The starting design was a 65-residue minibinder that lay with its fourth strand paired against a strand of its target, a DUF5615 domain-containing protein from Pseudomonadota. All structures and binding effects described here were computed, not measured.

The target sequence was MSHRVLLDQGIPYSTARHLKDAGWDVVHTVDLEMNRATDREIIEYAKKEKRICVTLDSDFHTILAVNGMDSPSAVRIRQEGLRGADMANLLKQVWVQIESQLSAGSLITVTDEAIRIRKLPV

The binder began as RSLTIRQISPNTLLVRLEDDGKIKEKELEVTKKQIDEFFENGPEAVKKILGIDFKGNFEFEIPLQ

Backbone model:
Amino acid sequence: MSHRVLLDQGIPYSTARHLKDAGWDVVHTVDLEMNRATDREIIEYAKKEKRICVTLDSDFHTILAVNGMDSPSAVRIRQEGLRGADMANLLKQVWVQIESQLSAGSLITVTDEAIRIRKLPV
Amino acid sequence: RSLTIRQISPNTLLVRLEDDGKIKEKELEVTKKQIDEFFENGPEAVKKILGIDFKGNFEFEIPLQ
């Protein structure tokens, strides 16, 4: 089963190409013409399409937590300065380490050293 | 109040409890099965493996590899 992922507008667009080359089923909000969509609208789309969200900010985590949602999983990247290829490599590392948690509904935060996992709902 | 379980090696967890600004940490040797249970079952694994009926913020942390 290919990894189904949604990258929000904070993620380099080229990251999507690198992941597609690796066989991932990935979409970017630019491809969906969701440039003006709210974070809640993006989350609801991802839930409907069974996609795991990747973002740079905490708003996805907050919305999922406050509303008691059990999906979609959301990955917040806190590493700074990543170029598109470096971001793709990071996401490949993360998916290898925690694929089952991502499938089961989790809030994920990736720092320079660690992956932090909270199971949804929180 | 928060409870963080950090995997610091293949067989070792660091259990960190933060309560009212005070921090307590303890290293536990664990089996691979127990680590898998923490990943799969979260709070239920805490009760089963550590004997702690914890209420509060719970987080599992692993090193990025």
């Amino acid at each position: 089963m290919s990894h189904r992922v949604l990258l929000d507008q904070g993620i380099p667009y080229s990251t999507a190409r690198h992941l597609k080359d690796a066989g991932w089923d990935v979409v970017h909000t630019v491809d969906l013409e969701m440039n003006r969509a709210t974070d809640r609208e993006i989350i609801e789309y991802a839930k409907k399409e069974k996609r795991i969200c990747v973002t740079l900010d905490s708003d996805f985590h907050t919305i999922l937590a406050v509303n008691g949602m059990d999906s979609p999983s959301a990955v917040r990247i806190r590493q700074e300065g990543l170029r598109g290829a470096d971001m793709a490599n990071l996401l490949k590392q993360v998916w290898v380490q925690i694929e089952s948690q991502l499938s089961a509904g989790s809030l994920i935060t990736v720092t320079d050293e660690a992956i932090r996992i909270r199971k949804l709902p929180v | 109040r928060s409870l963080t379980i950090r995997q610091i090696s293949p067989n070792t967890l660091l259990v960190r409890l933060e309560d009212d600004g005070k921090i307590k940490e303890k290293e536990l040797e664990v089996t691979k099965k127990q680590i898998d249970e923490f990943f799969e079952n979260g709070p239920e694994a805490v009760k089963k493996i550590l004997g702690i009926d914890f209420k509060g913020n719970f987080e599992f942390e692993i090193p990025l590899q």

The binder's Phe60, Ile62 and Leu64 made backbone hydrogen bonds with the target's Ile117, Ile115 and Glu113, respectively. Binder residues Glu59 and Glu61 lay against the target's Arg116, while Pro63 and Gln65 met a target helix at Gln97. From the binder's first helix, Phe39 touched the target's Gln101 and Ile117.

The first variant, F39E+E59R, was predicted to weaken binding severely. Phe39 had rested on the target's Gln101 and Ile117, and Glu59 on Arg116 and Arg118; afterwards, the binder could not be placed reliably. A charge beside isoleucine and an arginine among arginines could each have been responsible.

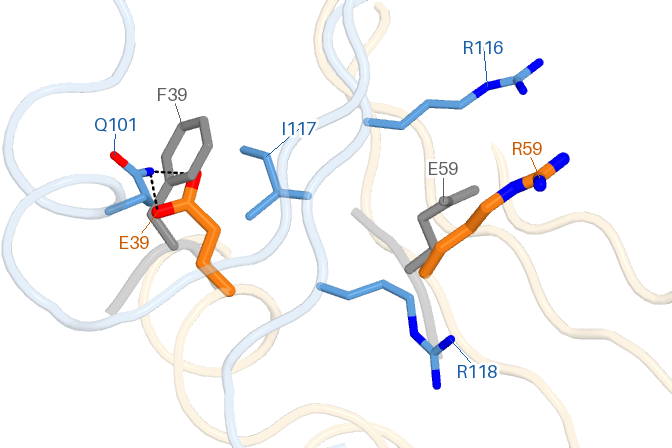
F39E+E59R near target Gln101, Arg116, Ile117 and Arg118, with old side chains gray, new ones orange and target residues blue. These views use one predicted model apiece and draw its polar contacts as dashes; the text follows the consensus of the predictions, so the two can differ.

E59W+F60I underperformed the starting design in silico. Tryptophan still lay against the target's two arginines, but offered them no negative charge. Isoleucine kept the backbone bond to Ile117 without the ring's packing, and the binder's Ile62 shifted its packing from Ile115 to Ile117. Neither substitution could be blamed individually.

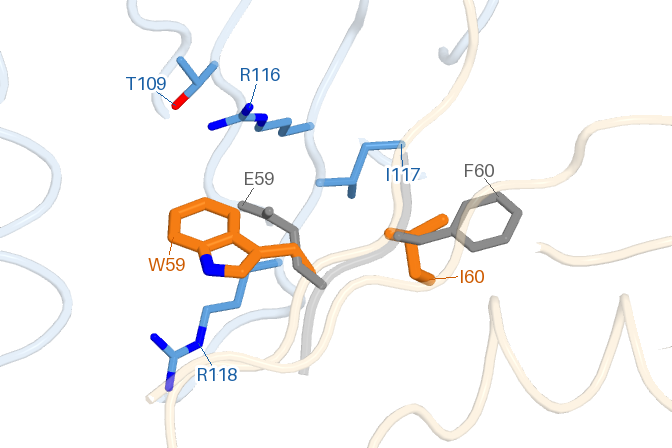
E59W+F60I beside target Arg116, Ile117 and Arg118.

E29T+F39M was predicted to be beneficial and became the running best. Position 29, on the binder's third strand, had no lasting target contact with either residue. Met39 retained Gln101 but lost Ile117. A flexible chain may have fitted better than a ring, though the contacts did not explain the gain or say which substitution produced it.

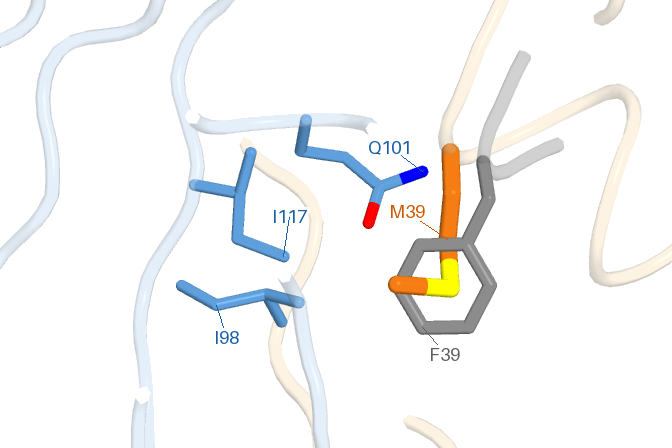
F39M near target Ile98, Gln101 and Ile117.

I62L was predicted to be neutral and was not kept. Leucine preserved the backbone bond to the target's Ile115 while packing against Ile117 instead, suggesting room for either hydrophobic shape.

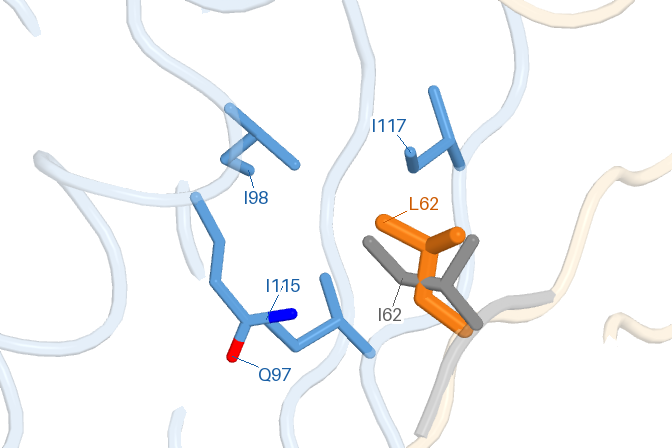
I62L among target Gln97, Ile98, Ile115 and Ile117.

With L64Q, binding was predicted to weaken sharply. Leucine, in the binder's terminal loop, had reached the target's Leu90 and Ile115. Glutamine left both and lay against Asp112, Glu113 and Ala114. The binder's Pro63 and Gln65 also lost their backbone bonds to the target helix, despite some added packing by Phe60 and Ile62. A polar amide probably could not anchor the tail in this hydrophobic site.

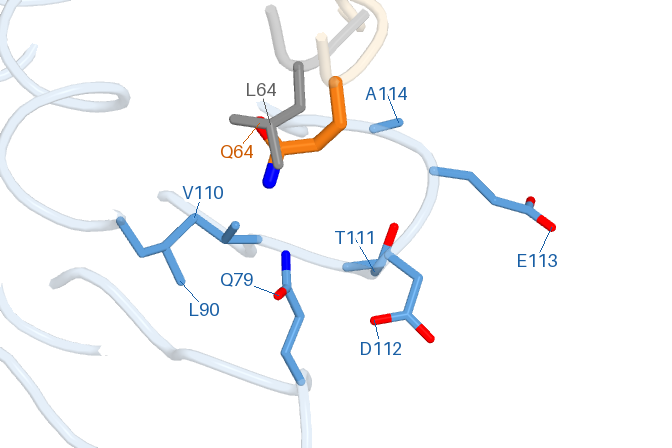
L64Q with target Leu90, Asp112, Glu113 and Ala114.

E40D+L64A underperformed by a wide margin in silico. On the binder's helix, Asp40 formed a hydrogen bond to the target's Gln101, which glutamate had only grazed. Alanine, however, no longer reached Leu90 or Ile115, and the same tail bonds disappeared. The resemblance to L64Q pointed to the missing leucine as the likelier cause.

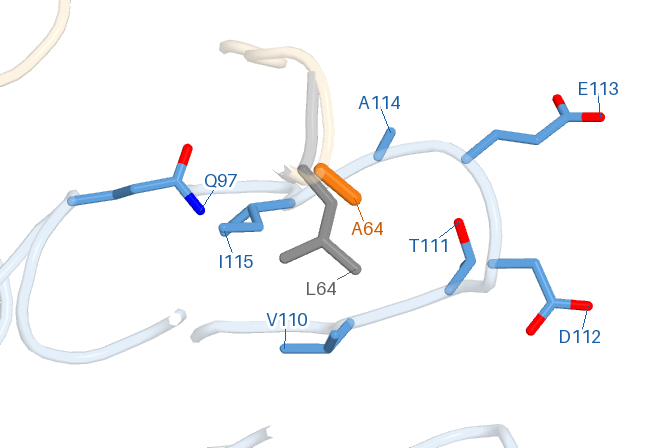
L64A near target Glu113, Ala114 and Ile115.

N11T+E40D was predicted to strengthen binding, and both substitutions were carried forward. Loop position 11 made no persistent target contact before or after. Asp40 again bonded to Gln101, and the binder's Met39 now touched Ile117. The shorter acid seemed well placed for the target's amide, although this pair did not isolate its contribution.

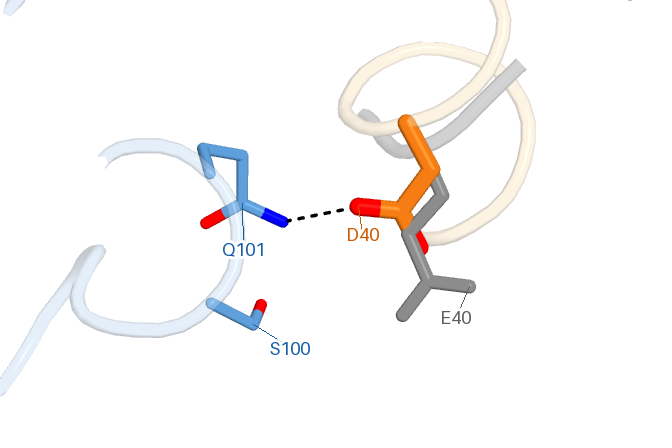
E40D beside target Ser100 and Gln101.

E61M performed about as well as the running best in silico and was set aside. Methionine stayed against the target's Arg116 but gave up the salt bridge and the contact with Ala114, while the binder's Leu64 lost its packing against Glu113. The salt bridge appeared dispensable, perhaps because methionine's packing compensated.

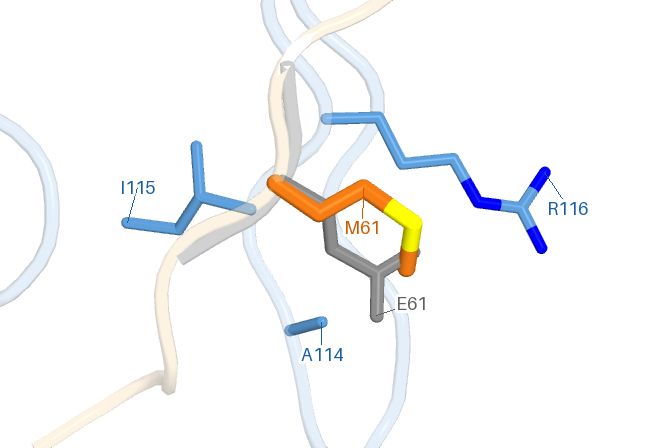
E61M beside target Ala114, Ile115 and Arg116.

Another neutral prediction came from F60M+Q65N, which was also left behind. Met60 kept the backbone bond to the target's Ile117, and Asn65 kept the backbone bonds to Gln93 and Gln97 along with the packing on Gln97. Bonds made by the main chain can often survive a change of side chain.

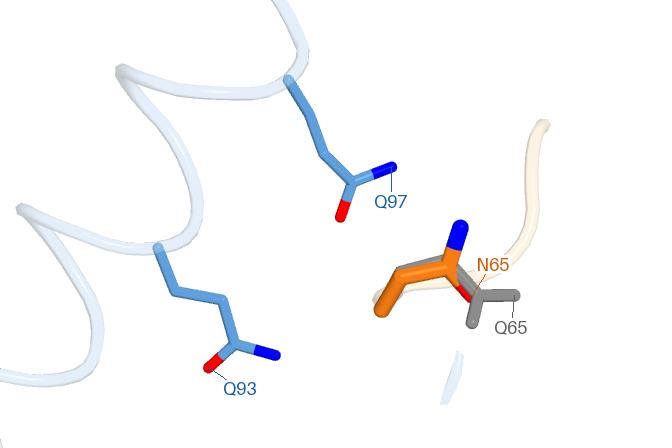
Q65N next to target Gln93 and Gln97.

On its own, E59R was predicted to be deleterious. Glutamate's packing against the target's Arg116 and Arg118 gave way to a positive charge close to Arg116, and the binder's Glu61 lost contact with Ala114. Repulsion was the natural reading, and it may also have contributed in the first variant.

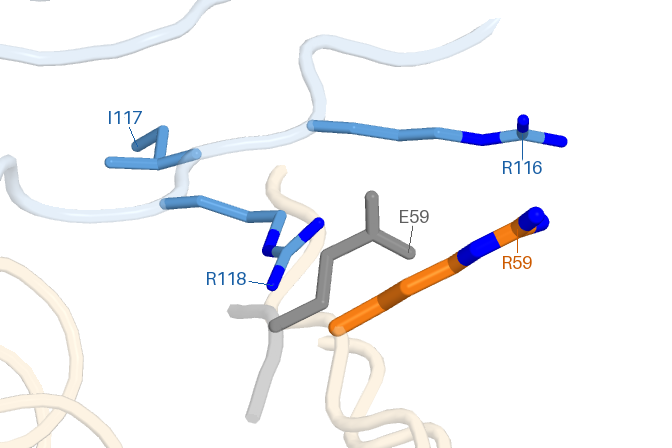
E59R facing target Arg116, Ile117 and Arg118.

The reversion D40E was predicted to weaken binding. The hydrogen bond to the target's Gln101 vanished, and glutamate merely brushed Gln101 and Lys119. With the charge unchanged, one extra methylene apparently spoiled the geometry, supporting a role for Asp40 in the earlier gain.

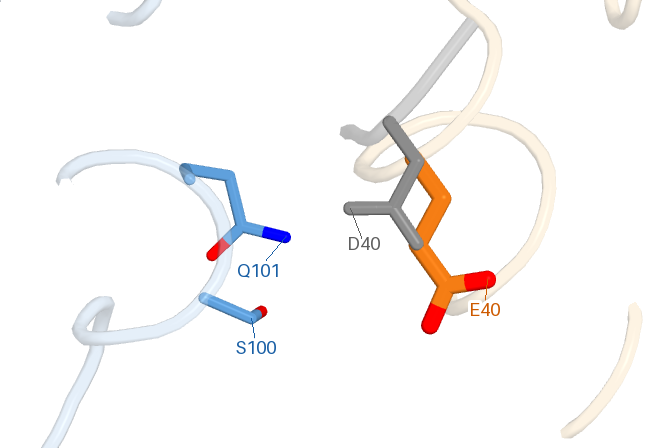
D40E near target Ser100 and Gln101.

M39V+P63K was predicted to be strongly deleterious. Valine touched the target's Gln101 but fell short of Ile117. Lys63 retained the backbone bond to Gln97, and the binder's Asp40 added a hydrogen bond to Ser100. Valine's short reach and poor fit to helices, or the loss of proline's rigidity, might have accounted for the decline, but they were not tested separately.

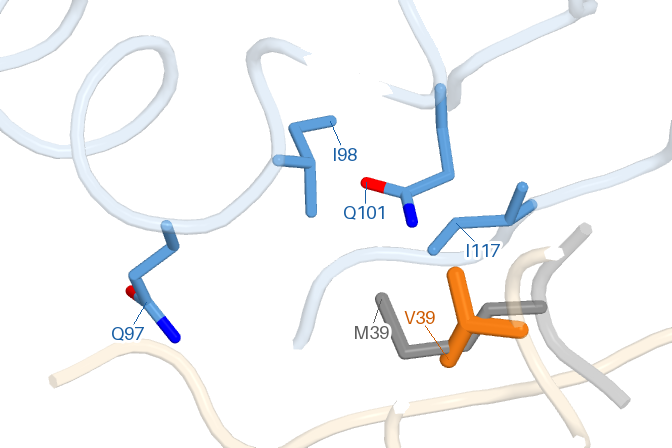
M39V with target Gln97, Ile98, Gln101 and Ile117.

N57L+E59R fell far below the running best in silico. Arg59 again sat near the target's Arg116, and the binder's Glu61 again lost Ala114. The drop exceeded that of E59R alone, suggesting an added cost from Leu57. The contacts did not show why, since asparagine and leucine both only skimmed Arg118.

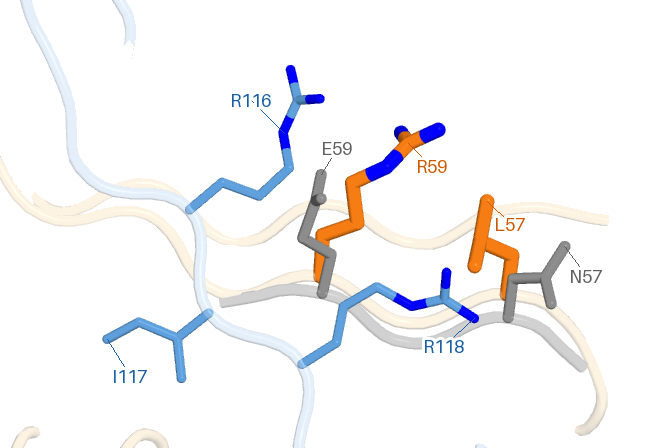
N57L+E59R near target Arg116, Ile117 and Arg118.

D36R outperformed the running best in silico and replaced it. Neither aspartate nor arginine at this position in the binder's helix made steady contact with the target. An effect on the helix itself or on longer-range electrostatics was possible, but no contact accounted for the result.

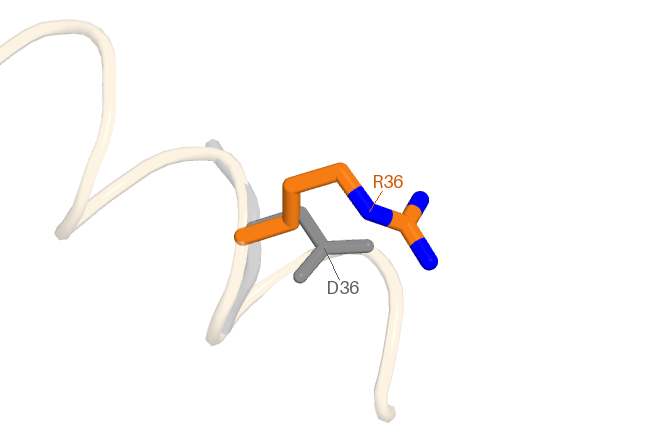
D36R, with no target residue close enough to be drawn.

For L64V+Q65T, the prediction was much weaker binding. Leucine had packed against the target's Leu90, Gln93, Glu113, Ala114 and Ile115; valine retained only Ala114 and the backbone bond to Glu113. Thr65 kept its backbone bonds and traded packing on Gln97 for another hydrogen bond to it. Valine was plausibly too short, though threonine may have shared the cost.

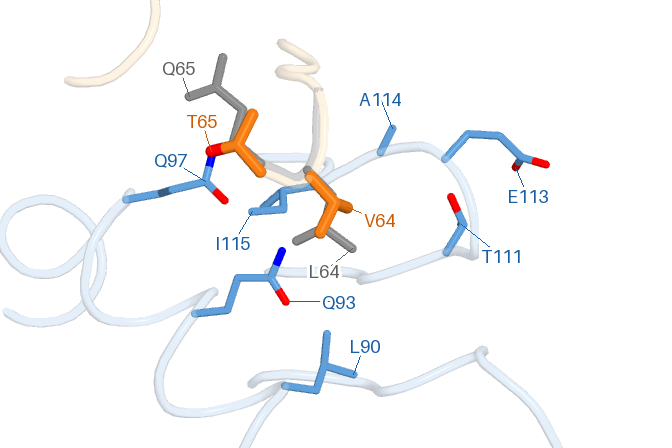
L64V+Q65T among target Leu90, Gln93, Gln97, Ala114 and Ile115.

D40K+Q65R was predicted to be highly deleterious. Lysine lost the hydrogen bond to the target's Gln101 and brought a positive charge toward Lys119, while the binder's Met39 lost Ile117. Arg65 kept its backbone bonds but stopped packing against Gln97. The loss at position 40 echoed D40E, without ruling out a penalty from arginine.

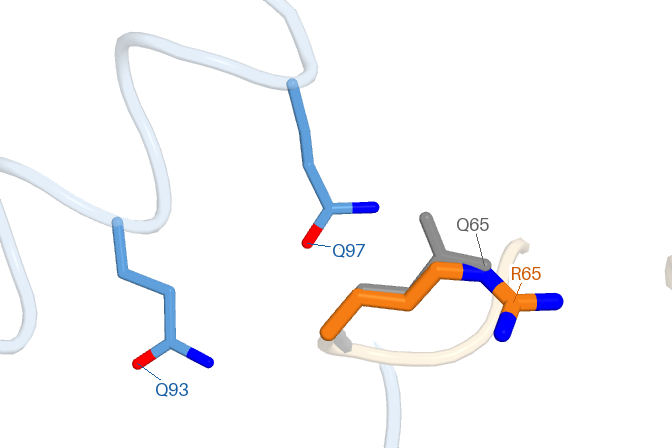
Q65R beside target Gln93 and Gln97.

N41F+L64F underperformed greatly in silico. Helix position 41 had no stable target contact with either side chain. Phe64 kept Leu90 and Ile115 and reached the target's Val94 and Val110, yet the binder's Pro63 lost its bond to Gln97, and Gln65 lost its bond to Gln93 and its packing on Gln97. The bulky ring may have displaced the tail, although Phe41 could also have contributed.

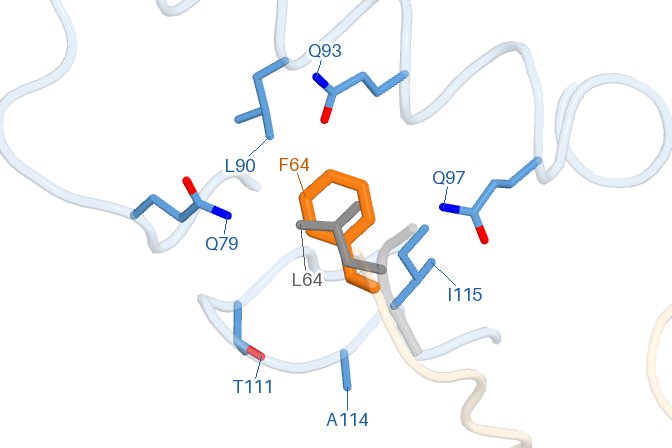
L64F among target Leu90, Gln93, Gln97, Ala114 and Ile115.

The best design overall carried N11T+E29T+D36R+F39M+E40D. It far outperformed the start in silico, and its interface was predicted with confidence.

Its sequence was RSLTIRQISPTTLLVRLEDDGKIKEKELTVTKKQIREFMDNGPEAVKKILGIDFKGNFEFEIPLQ

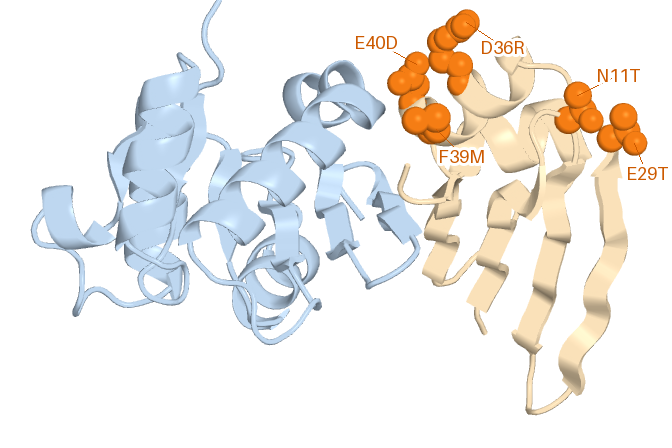
The final complex, with the target pale blue, the binder pale orange and side chains differing from the start as orange spheres.

Taken together, the predictions favored a binder strand paired with the target's Glu113, Ile115 and Ile117, and a tail hydrogen-bonded to Gln93 and Gln97. They favored leucine at binder position 64, against the target's Leu90 and Ile115: every variant with a polar, smaller or bulkier residue there fared much worse, though only glutamine was tested alone. On the binder's helix, they favored aspartate at 40 to bond with Gln101, and a flexible hydrophobic methionine at 39 beside Ile117, on evidence from paired substitutions. Glutamate at 59 suited the target's Arg116 and Arg118, and Arg36 helped without a visible contact.

The predictions tolerated leucine at 62, methionine at 61, and methionine at 60 together with asparagine at 65. They argued against a positive charge facing the target's arginines, a longer side chain at 40, and changes that loosened the tail from the target helix.